How can a small helical protein grip a surface that mixes oily side chains with polar ones? That is the problem posed by this site on the metallopeptidase ImmA from Clostridia, where strands and loops set aromatic and aliphatic groups beside amides and charges. Every structure and outcome here comes from computer prediction, so real binding may differ.

Target sequence: MNRRIKRIIAYYKRKLGTNDPLKIAQYLKIQVYFCPLGNIAGNYVYIRRVKWIFVNSDIEDDVFRQIVLAHELGHAILHPKENCAFMAHQTLLLTSRIERQANMFAAHLLISDDLLRNFSDFTHSQFCDCTGYPEELLNLRLIEQ

Starting binder, 63 residues long: MSEKELKKLEKSEEYMKKYTAGNEEFLDMFEELQKKLEEGMSDEEFKKLFVERSKEIGKKYFN

Predicted structure:
Amino acid sequence: MNRRIKRIIAYYKRKLGTNDPLKIAQYLKIQVYFCPLGNIAGNYVYIRRVKWIFVNSDIEDDVFRQIVLAHELGHAILHPKENCAFMAHQTLLLTSRIERQANMFAAHLLISDDLLRNFSDFTHSQFCDCTGYPEELLNLRLIEQ
Amino acid sequence: MSEKELKKLEKSEEYMKKYTAGNEEFLDMFEELQKKLEEGMSDEEFKKLFVERSKEIGKKYFN
């Protein structure tokens, strides 16, 4: 799975010059909607052959909001016809195969090889303090197949 | 298994139970909205209802 995810991310970086999940979603013609969702961080749905991503606009943490978008993009790319209901704020506690794969996609998309090289002298704690990423996301990025 | 690892596993299992119940209710709601879209519901009405129903499910299972 990690090799497939890495190949997909490399393809979009080569094709679009970016790892920005919003730009990738736009290229894929995914309808991205930022809206108040209360206790739900985001959703991916596939309906009438249209891919929809909903991201909770009430999320104040820009980094977490980007993680939510990258997670839902992972569903849209890896599980396009599966209507995986919703992402709550504790998504990194999910153990289901589909949710773990979406979290791994987000980790690899957002924590690029370039980012890791730029922080190669940092401890994990220092990396997370500087970038704002939770340690669990960094741990997912560093897991080898 | 360390105590830290055991606590993470227990939290994950508790979260998965809530997620599964909420997901089942969400899929039922989603089937209903698909039917309404086939009957002529607009995209704007779909987005409004989807957001409202998603908030209700989230409040029920994750609040």

The binder's second and third helices make the contacts. Each candidate is built on the running best and compared with it.

## Candidate 1: position 57

What happens when the binder's third helix takes the substitution Ile57 to Val?

Result: The design performs about the same in silico. Valine is one carbon smaller but still reaches the target's Phe86, so the extra carbon seems dispensable. New contacts, from binder Tyr19 to target Ala88 and from the binder's Gly58 backbone to target Asn39, bring no clear gain. The starting design remains the running best.

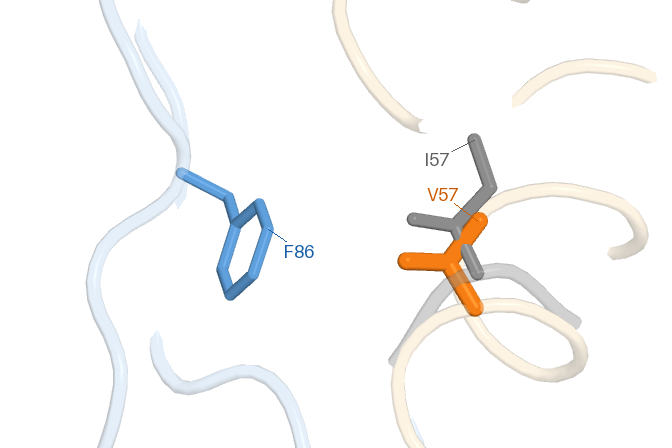
Ile57 to Val beside target Phe86, with the old side chain gray, the new one orange and target residues blue. In every panel, a dashed line is a polar contact in that particular model; the text counts only contacts that most of the models share.

## Candidate 2: positions 15 and 27

How does the binder respond to Tyr15 to Lys and Leu27 to Asn, both in its second helix?

Result: The modelled interface holds level, and neither substitution is kept. Lysine gives up the tyrosine's contacts with target Gln90 and Leu94, while asparagine only grazes target Asn83, which leucine lay against. These contacts appear to contribute little.

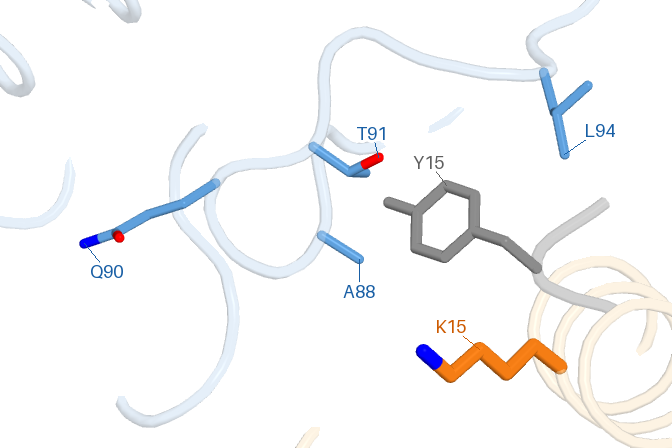
Tyr15 to Lys, with target Ala88, Gln90, Thr91 and Leu94.

## Candidate 3: position 30

What does Phe30 to His do in the middle of the binder's second helix?

Result: It outperforms the starting design in silico by a wide margin and becomes the running best. Phenylalanine lay against target Val45, Ile47 and Asn83. Histidine retains Val45 and forms a hydrogen bond with target Asn43, which suggests that this spot suits a ring with polar atoms.

Elsewhere, binder Asn23 gains contact with target Phe86, binder Phe26 reaches target Ile40, and the binder's Leu37 backbone hydrogen-bonds to target Arg48. Binder Tyr19 leaves target Leu94.

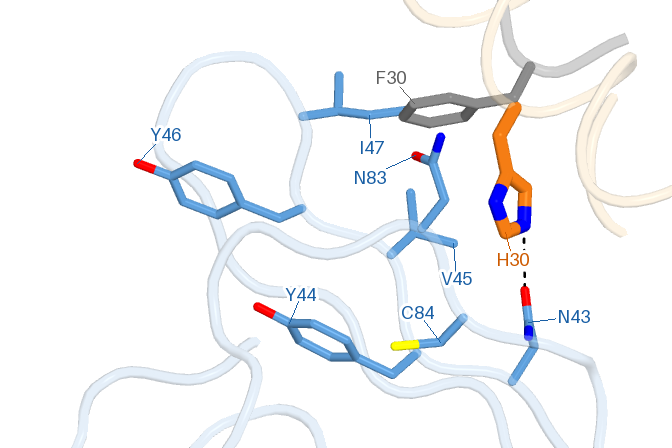
Phe30 to His, with target Asn43, Val45, Ile47 and Asn83 among the residues shown.

## Candidate 4: positions 30 and 34

What follows from His30 to Phe combined with Gln34 to Tyr, a helical turn away on the binder?

Result: The modelled interface deteriorates sharply, so His30 and Gln34 stay. The binder shifts, and Phe30 meets target Val45, Ile47, Trp52 and Phe54 but cannot hydrogen-bond to Asn43. Tyr34 adds target Arg48 to the glutamine's Ile47 contact. Binder Glu38 gains a salt bridge with Arg48, while binder Leu37 loses its backbone bond there. Losing histidine probably explains much of the decline, though tyrosine may contribute.

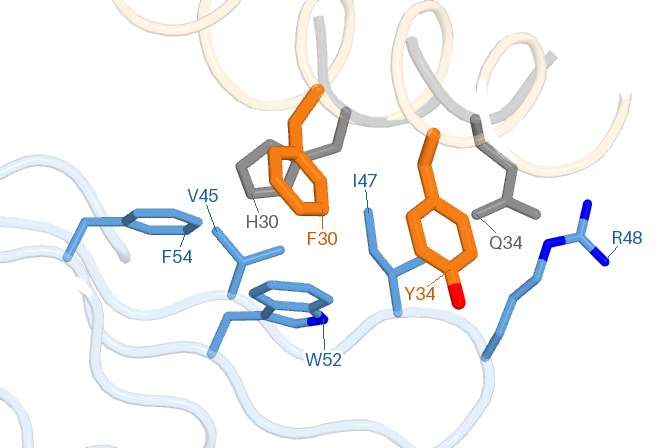
His30 to Phe and Gln34 to Tyr near target Val45, Ile47, Arg48, Trp52 and Phe54, with the old binder laid onto the new pose.

## Candidate 5: position 47

What is the effect of Lys47 to Glu, a charge reversal in the binder's third helix?

Result: This candidate underperforms badly in silico and is dropped. Lysine lies against target Tyr33 and Trp52, whereas glutamate keeps only Tyr33. A long, positively charged side chain plausibly suits these electron-rich rings better than a shorter, negative one.

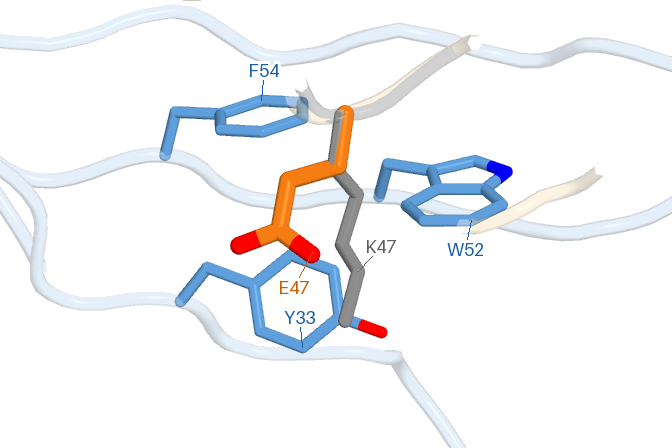
Lys47 to Glu, with target Tyr33, Trp52 and Phe54.

## Candidate 6: positions 34 and 37

How do Gln34 to Met and Leu37 to Lys fare in the binder's second helix?

Result: The pair falls far behind in silico and is discarded. Both original residues touch target Ile47, and the Leu37 backbone bonds to target Arg48. The variant cannot be placed reliably, so its contacts are unknown. Lysine near Arg48 could be repelled, but neither substitution can be singled out.

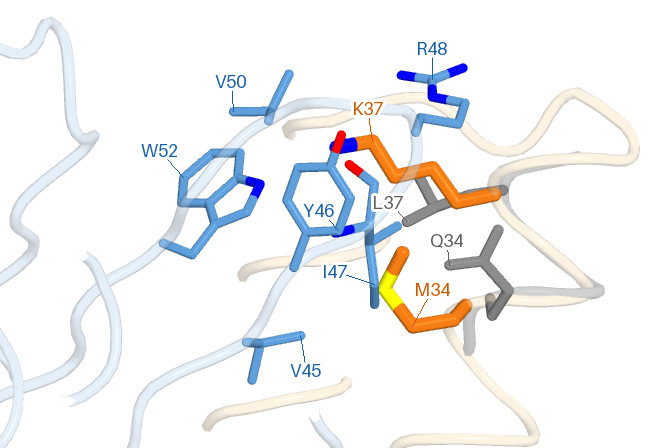
Gln34 to Met and Leu37 to Lys near target Ile47 and Arg48, with the variant laid onto the earlier design's pose.

## Candidate 7: position 23

What comes of Asn23 to Phe in the binder's second helix?

Result: A steep deterioration of the modelled interface leaves Asn23 in place. Asparagine nestles against target Ala85 and Phe86 and hydrogen-bonds to the Phe86 backbone. No dependable binding position emerges with phenylalanine, whose side chain cannot make that bond and may be too bulky for this loop.

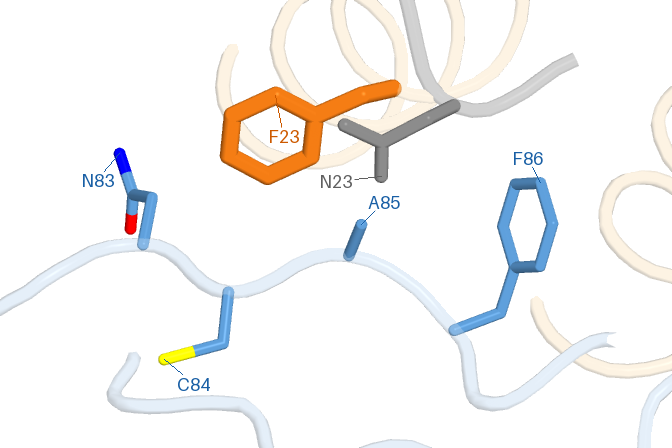
Asn23 to Phe, with target Asn83, Cys84, Ala85 and Phe86.

## Candidate 8: positions 50 and 55

What happens with Phe50 to Asp and Lys55 to Leu in the binder's third helix?

Result: The design underperforms heavily in silico and is set aside. Phe50 covers target Asn43, Val45 and Phe54. Aspartate loses Val45 and hydrogen-bonds to Asn43, while binder His30 loses its own bond to that residue. Leu55 keeps target Leu37 but gives up the lysine's contact with Pro36. Burying a charge and disturbing His30 are likely costs, although the two substitutions are not separated.

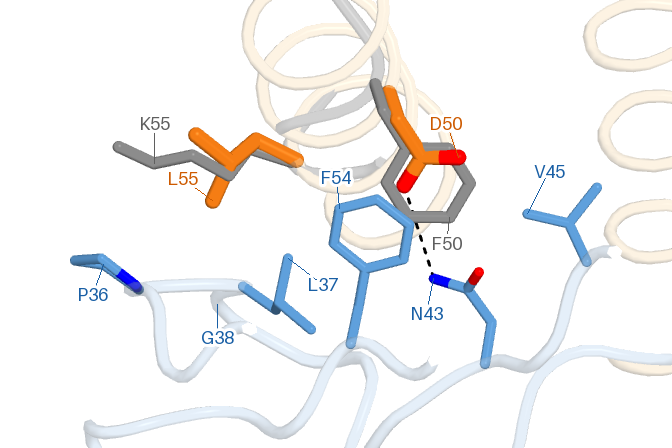
Phe50 to Asp and Lys55 to Leu, with target Pro36, Leu37, Asn43, Val45 and Phe54.

## Candidate 9: positions 26 and 34

How does the binder's second helix handle Phe26 to Tyr together with Gln34 to Phe?

Result: The modelled interface deteriorates greatly, and the pair is rejected. In the running best, Phe26 sits among target Ile40, Asn43 and Phe86, and Gln34 touches target Ile47. Both replacements add bulk, but the prediction is too unsure of the binder's placement to show what they touch.

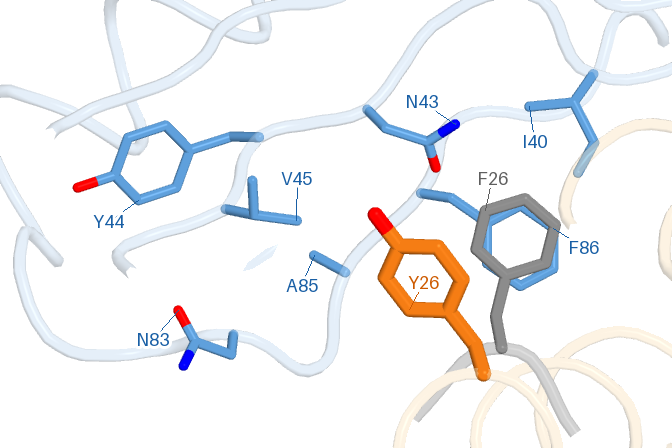
Phe26 to Tyr, with surrounding target residues including Ile40, Asn43 and Phe86.

## Candidate 10: positions 31 and 46

What do the binder substitutions Glu31 to Ile and Phe46 to Leu bring?

Result: They underperform by a large margin in silico and are not kept. Position 31 has no lasting target contact with either residue. Phe46 spans target Ile47, Trp52 and Phe54, but leucine reaches only Trp52. Binder Phe50 also trades target Val45 for Leu37. The thinner hydrophobic cover at 46 is the likelier cause.

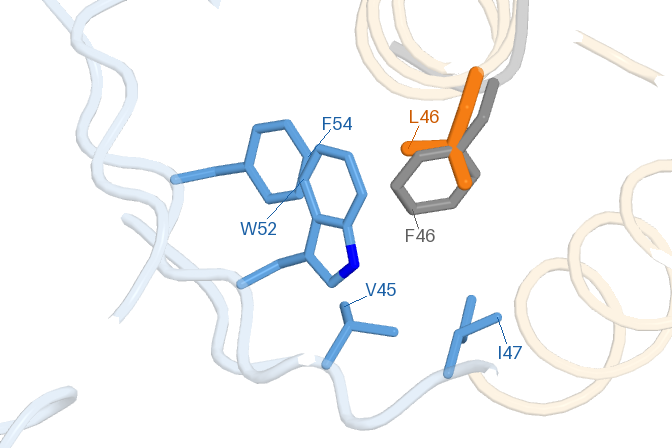
Phe46 to Leu, with target Val45, Ile47, Trp52 and Phe54.

## Candidate 11: position 38

What about Glu38 to Ile, late in the binder's second helix?

Result: In silico it roughly ties with the running best, which stays. Glutamate only brushes target Arg48, and isoleucine makes no lasting contact. Despite their opposite charges, Glu38 and Arg48 seem too loosely paired to matter much.

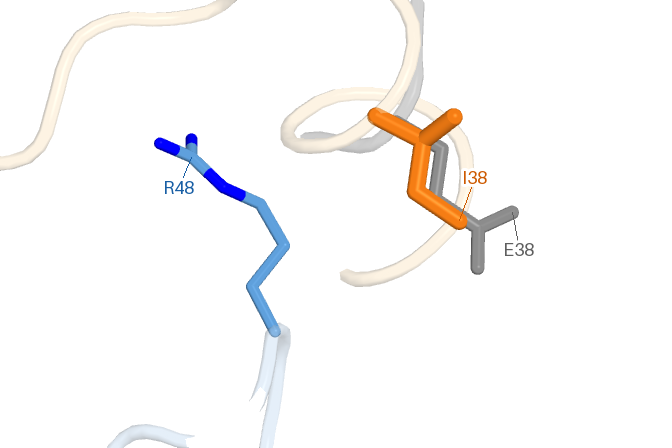
Glu38 to Ile beside target Arg48.

## Candidate 12: positions 22 and 62

What is the outcome of Gly22 to Ala and Phe62 to Trp in the binder?

Result: The modelled interface is essentially as good as before, and neither is adopted. Alanine's methyl group turns a faint contact with target Phe86 into a fuller one. Tryptophan also touches Phe86 but loses the phenylalanine's contacts with target Asn39 and Ile40. The effects may both be small, or they may cancel.

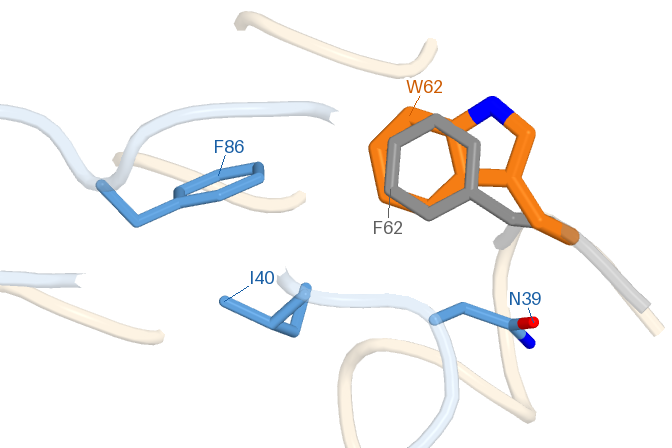
Phe62 to Trp, with target Asn39, Ile40 and Phe86.

## Candidate 13: positions 34 and 54

How do Gln34 to Glu and Ser54 to Thr affect the binder?

Result: This pair plainly underperforms in silico and is dropped. Glutamate touches target Ile47 as glutamine does, and threonine presses against target Leu37 and Ile40, which serine only skims. Binder Phe26, however, loses Ile40. Crowding by threonine or a charge beside Ile47 could be responsible, but the contacts do not settle it.

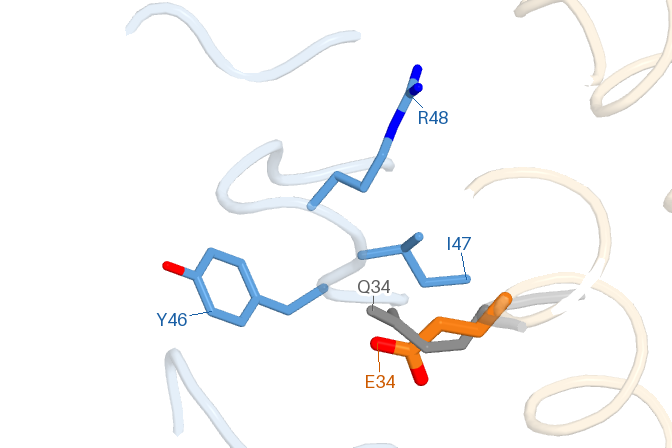
Gln34 to Glu, with target Tyr46, Ile47 and Arg48.

## Candidate 14: position 30

What does His30 to Leu do to the binder?

Result: The modelled interface deteriorates, so histidine stays. Leucine touches target Val45 and Asn83 but offers no hydrogen bond to Asn43. Since phenylalanine and leucine both trail histidine, that polar contact probably matters more than added hydrophobic surface.

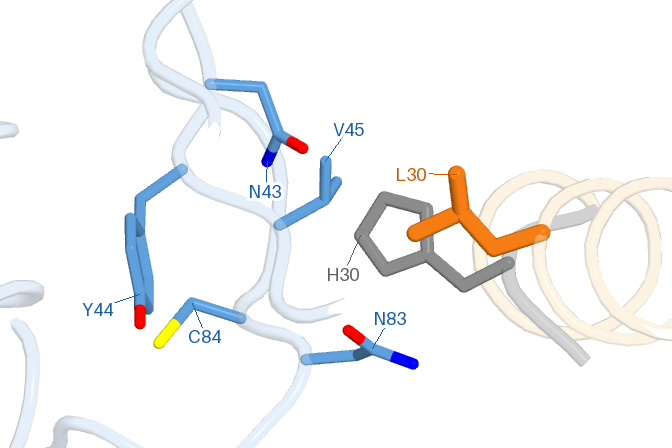
His30 to Leu, with target Asn43, Val45 and Asn83 among the residues shown.

## Candidate 15: positions 43 and 62

What follows from Asp43 to Met and Phe62 to Tyr in the binder's third helix?

Result: The candidate underperforms severely in silico and goes no further. Aspartate rests against target Trp52, whereas methionine only grazes Trp52 and Arg48. Tyr62 keeps target Phe86, exchanges Ile40 for Ala88 and His89, and makes a backbone hydrogen bond to Asn39. Binder Asn23 loses its packing against Phe86. Either substitution could drive the decline.

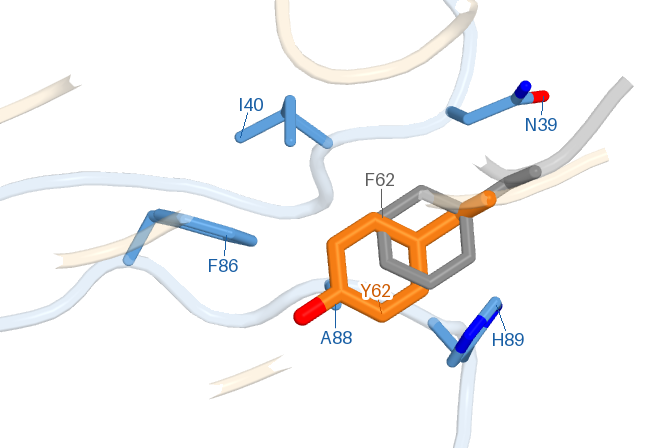
Phe62 to Tyr, with target Asn39, Ile40, Phe86, Ala88 and His89.

## Candidate 16: position 26

How does the binder fare with Phe26 to Tyr alone?

Result: It underperforms in silico, though less than when paired with Gln34 to Phe, and Phe26 is retained. Tyrosine touches the same target residues, Ile40, Asn43 and Phe86, so the contacts do not explain the loss. Its hydroxyl may be awkward to bury there.

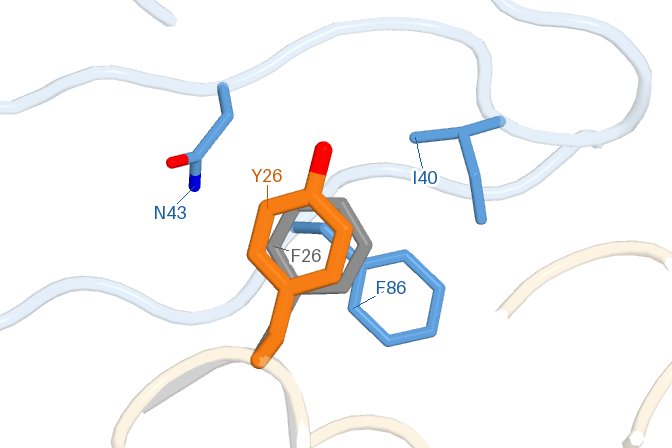
Phe26 to Tyr, with target Ile40, Asn43 and Phe86.

## Candidate 17: positions 15 and 46

What do Tyr15 to Asn and Phe46 to Met do in the binder?

Result: The modelled interface clearly deteriorates, and both are discarded. Asn15 loses only faint contacts with target Ala88 and Thr91. Met46 holds target Trp52 and Phe54 but misses Ile47, and binder Phe50 again slips from target Val45. The resemblance to Leu46 suggests that this patch needs the ring's breadth, though neither replacement is tested alone.

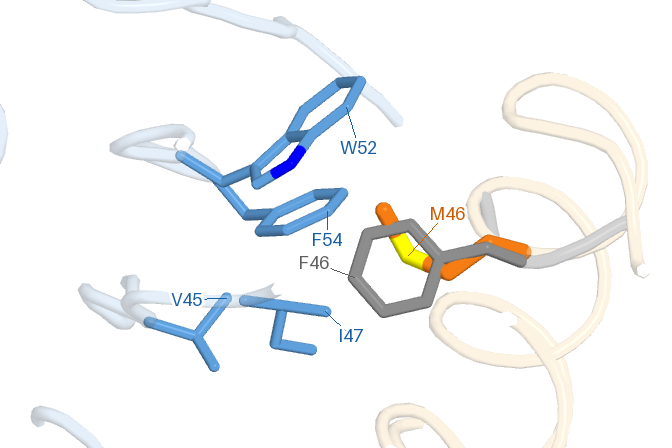
Phe46 to Met, with target Val45, Ile47, Trp52 and Phe54.

## Candidate 18: positions 6 and 55

What happens with Leu6 to Trp in the binder's first helix and Lys55 to Arg in its third?

Result: The modelled interface improves, and this candidate becomes the running best. Position 6 makes no lasting target contact with either residue. Arginine keeps the lysine's contacts with target Pro36 and Leu37, adding a hydrogen bond to the Pro36 backbone and a salt bridge with target Asp58. Binder Val51 also gains Pro36. Arginine's broad, charged tip is the likely source of the gain, although Trp6 could act indirectly.

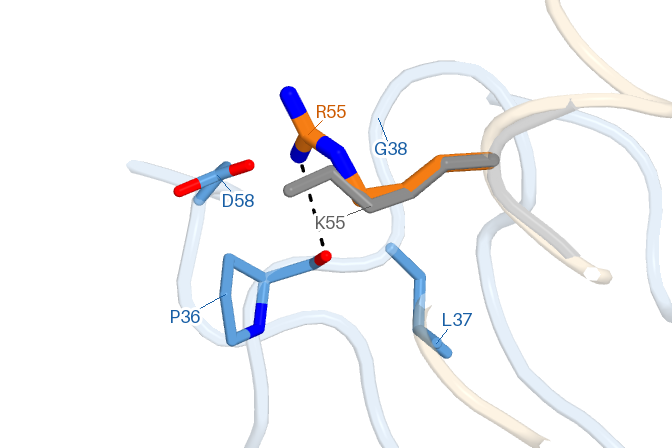
Lys55 to Arg, with target Pro36, Leu37, Gly38 and Asp58.

## What does this target want?

The best design overall carries Leu6 to Trp, Phe30 to His and Lys55 to Arg. It far outperforms the start in silico, and its interface is predicted with confidence.

Final sequence: MSEKEWKKLEKSEEYMKKYTAGNEEFLDMHEELQKKLEEGMSDEEFKKLFVERSREIGKKYFN

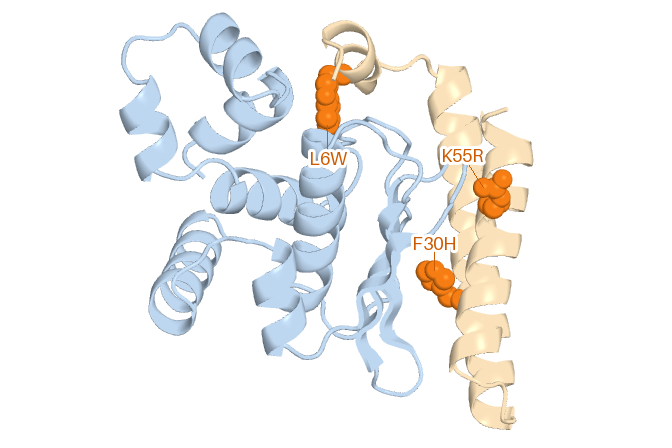
The final complex, with the target pale blue, the binder pale orange and side chains that differ from the start as orange spheres.

The predictions favor a hydrophobic centre with well-placed polar partners. On the binder, that means phenylalanines at 26, 46 and 50, covering target Ile40, Val45, Ile47, Trp52, Phe54 and Phe86. Binder His30 supplies a hydrogen bond to target Asn43, and binder Asn23 supplies one to the target's Phe86 backbone. Long, positive side chains complete the interface, with binder Lys47 against target Tyr33 and Trp52, and binder Arg55 reaching target Pro36 and Asp58.

Single substitutions argue against purely hydrophobic residues at binder positions 23 and 30, a hydroxyl at 26 and an acid at 47. Paired substitutions give weaker grounds for keeping Gln34, Leu37, Asp43 and the rings at 46 and 50. Binder positions 15, 27, 38 and 57 appear more tolerant, and extra contacts alone do not ensure stronger predicted binding.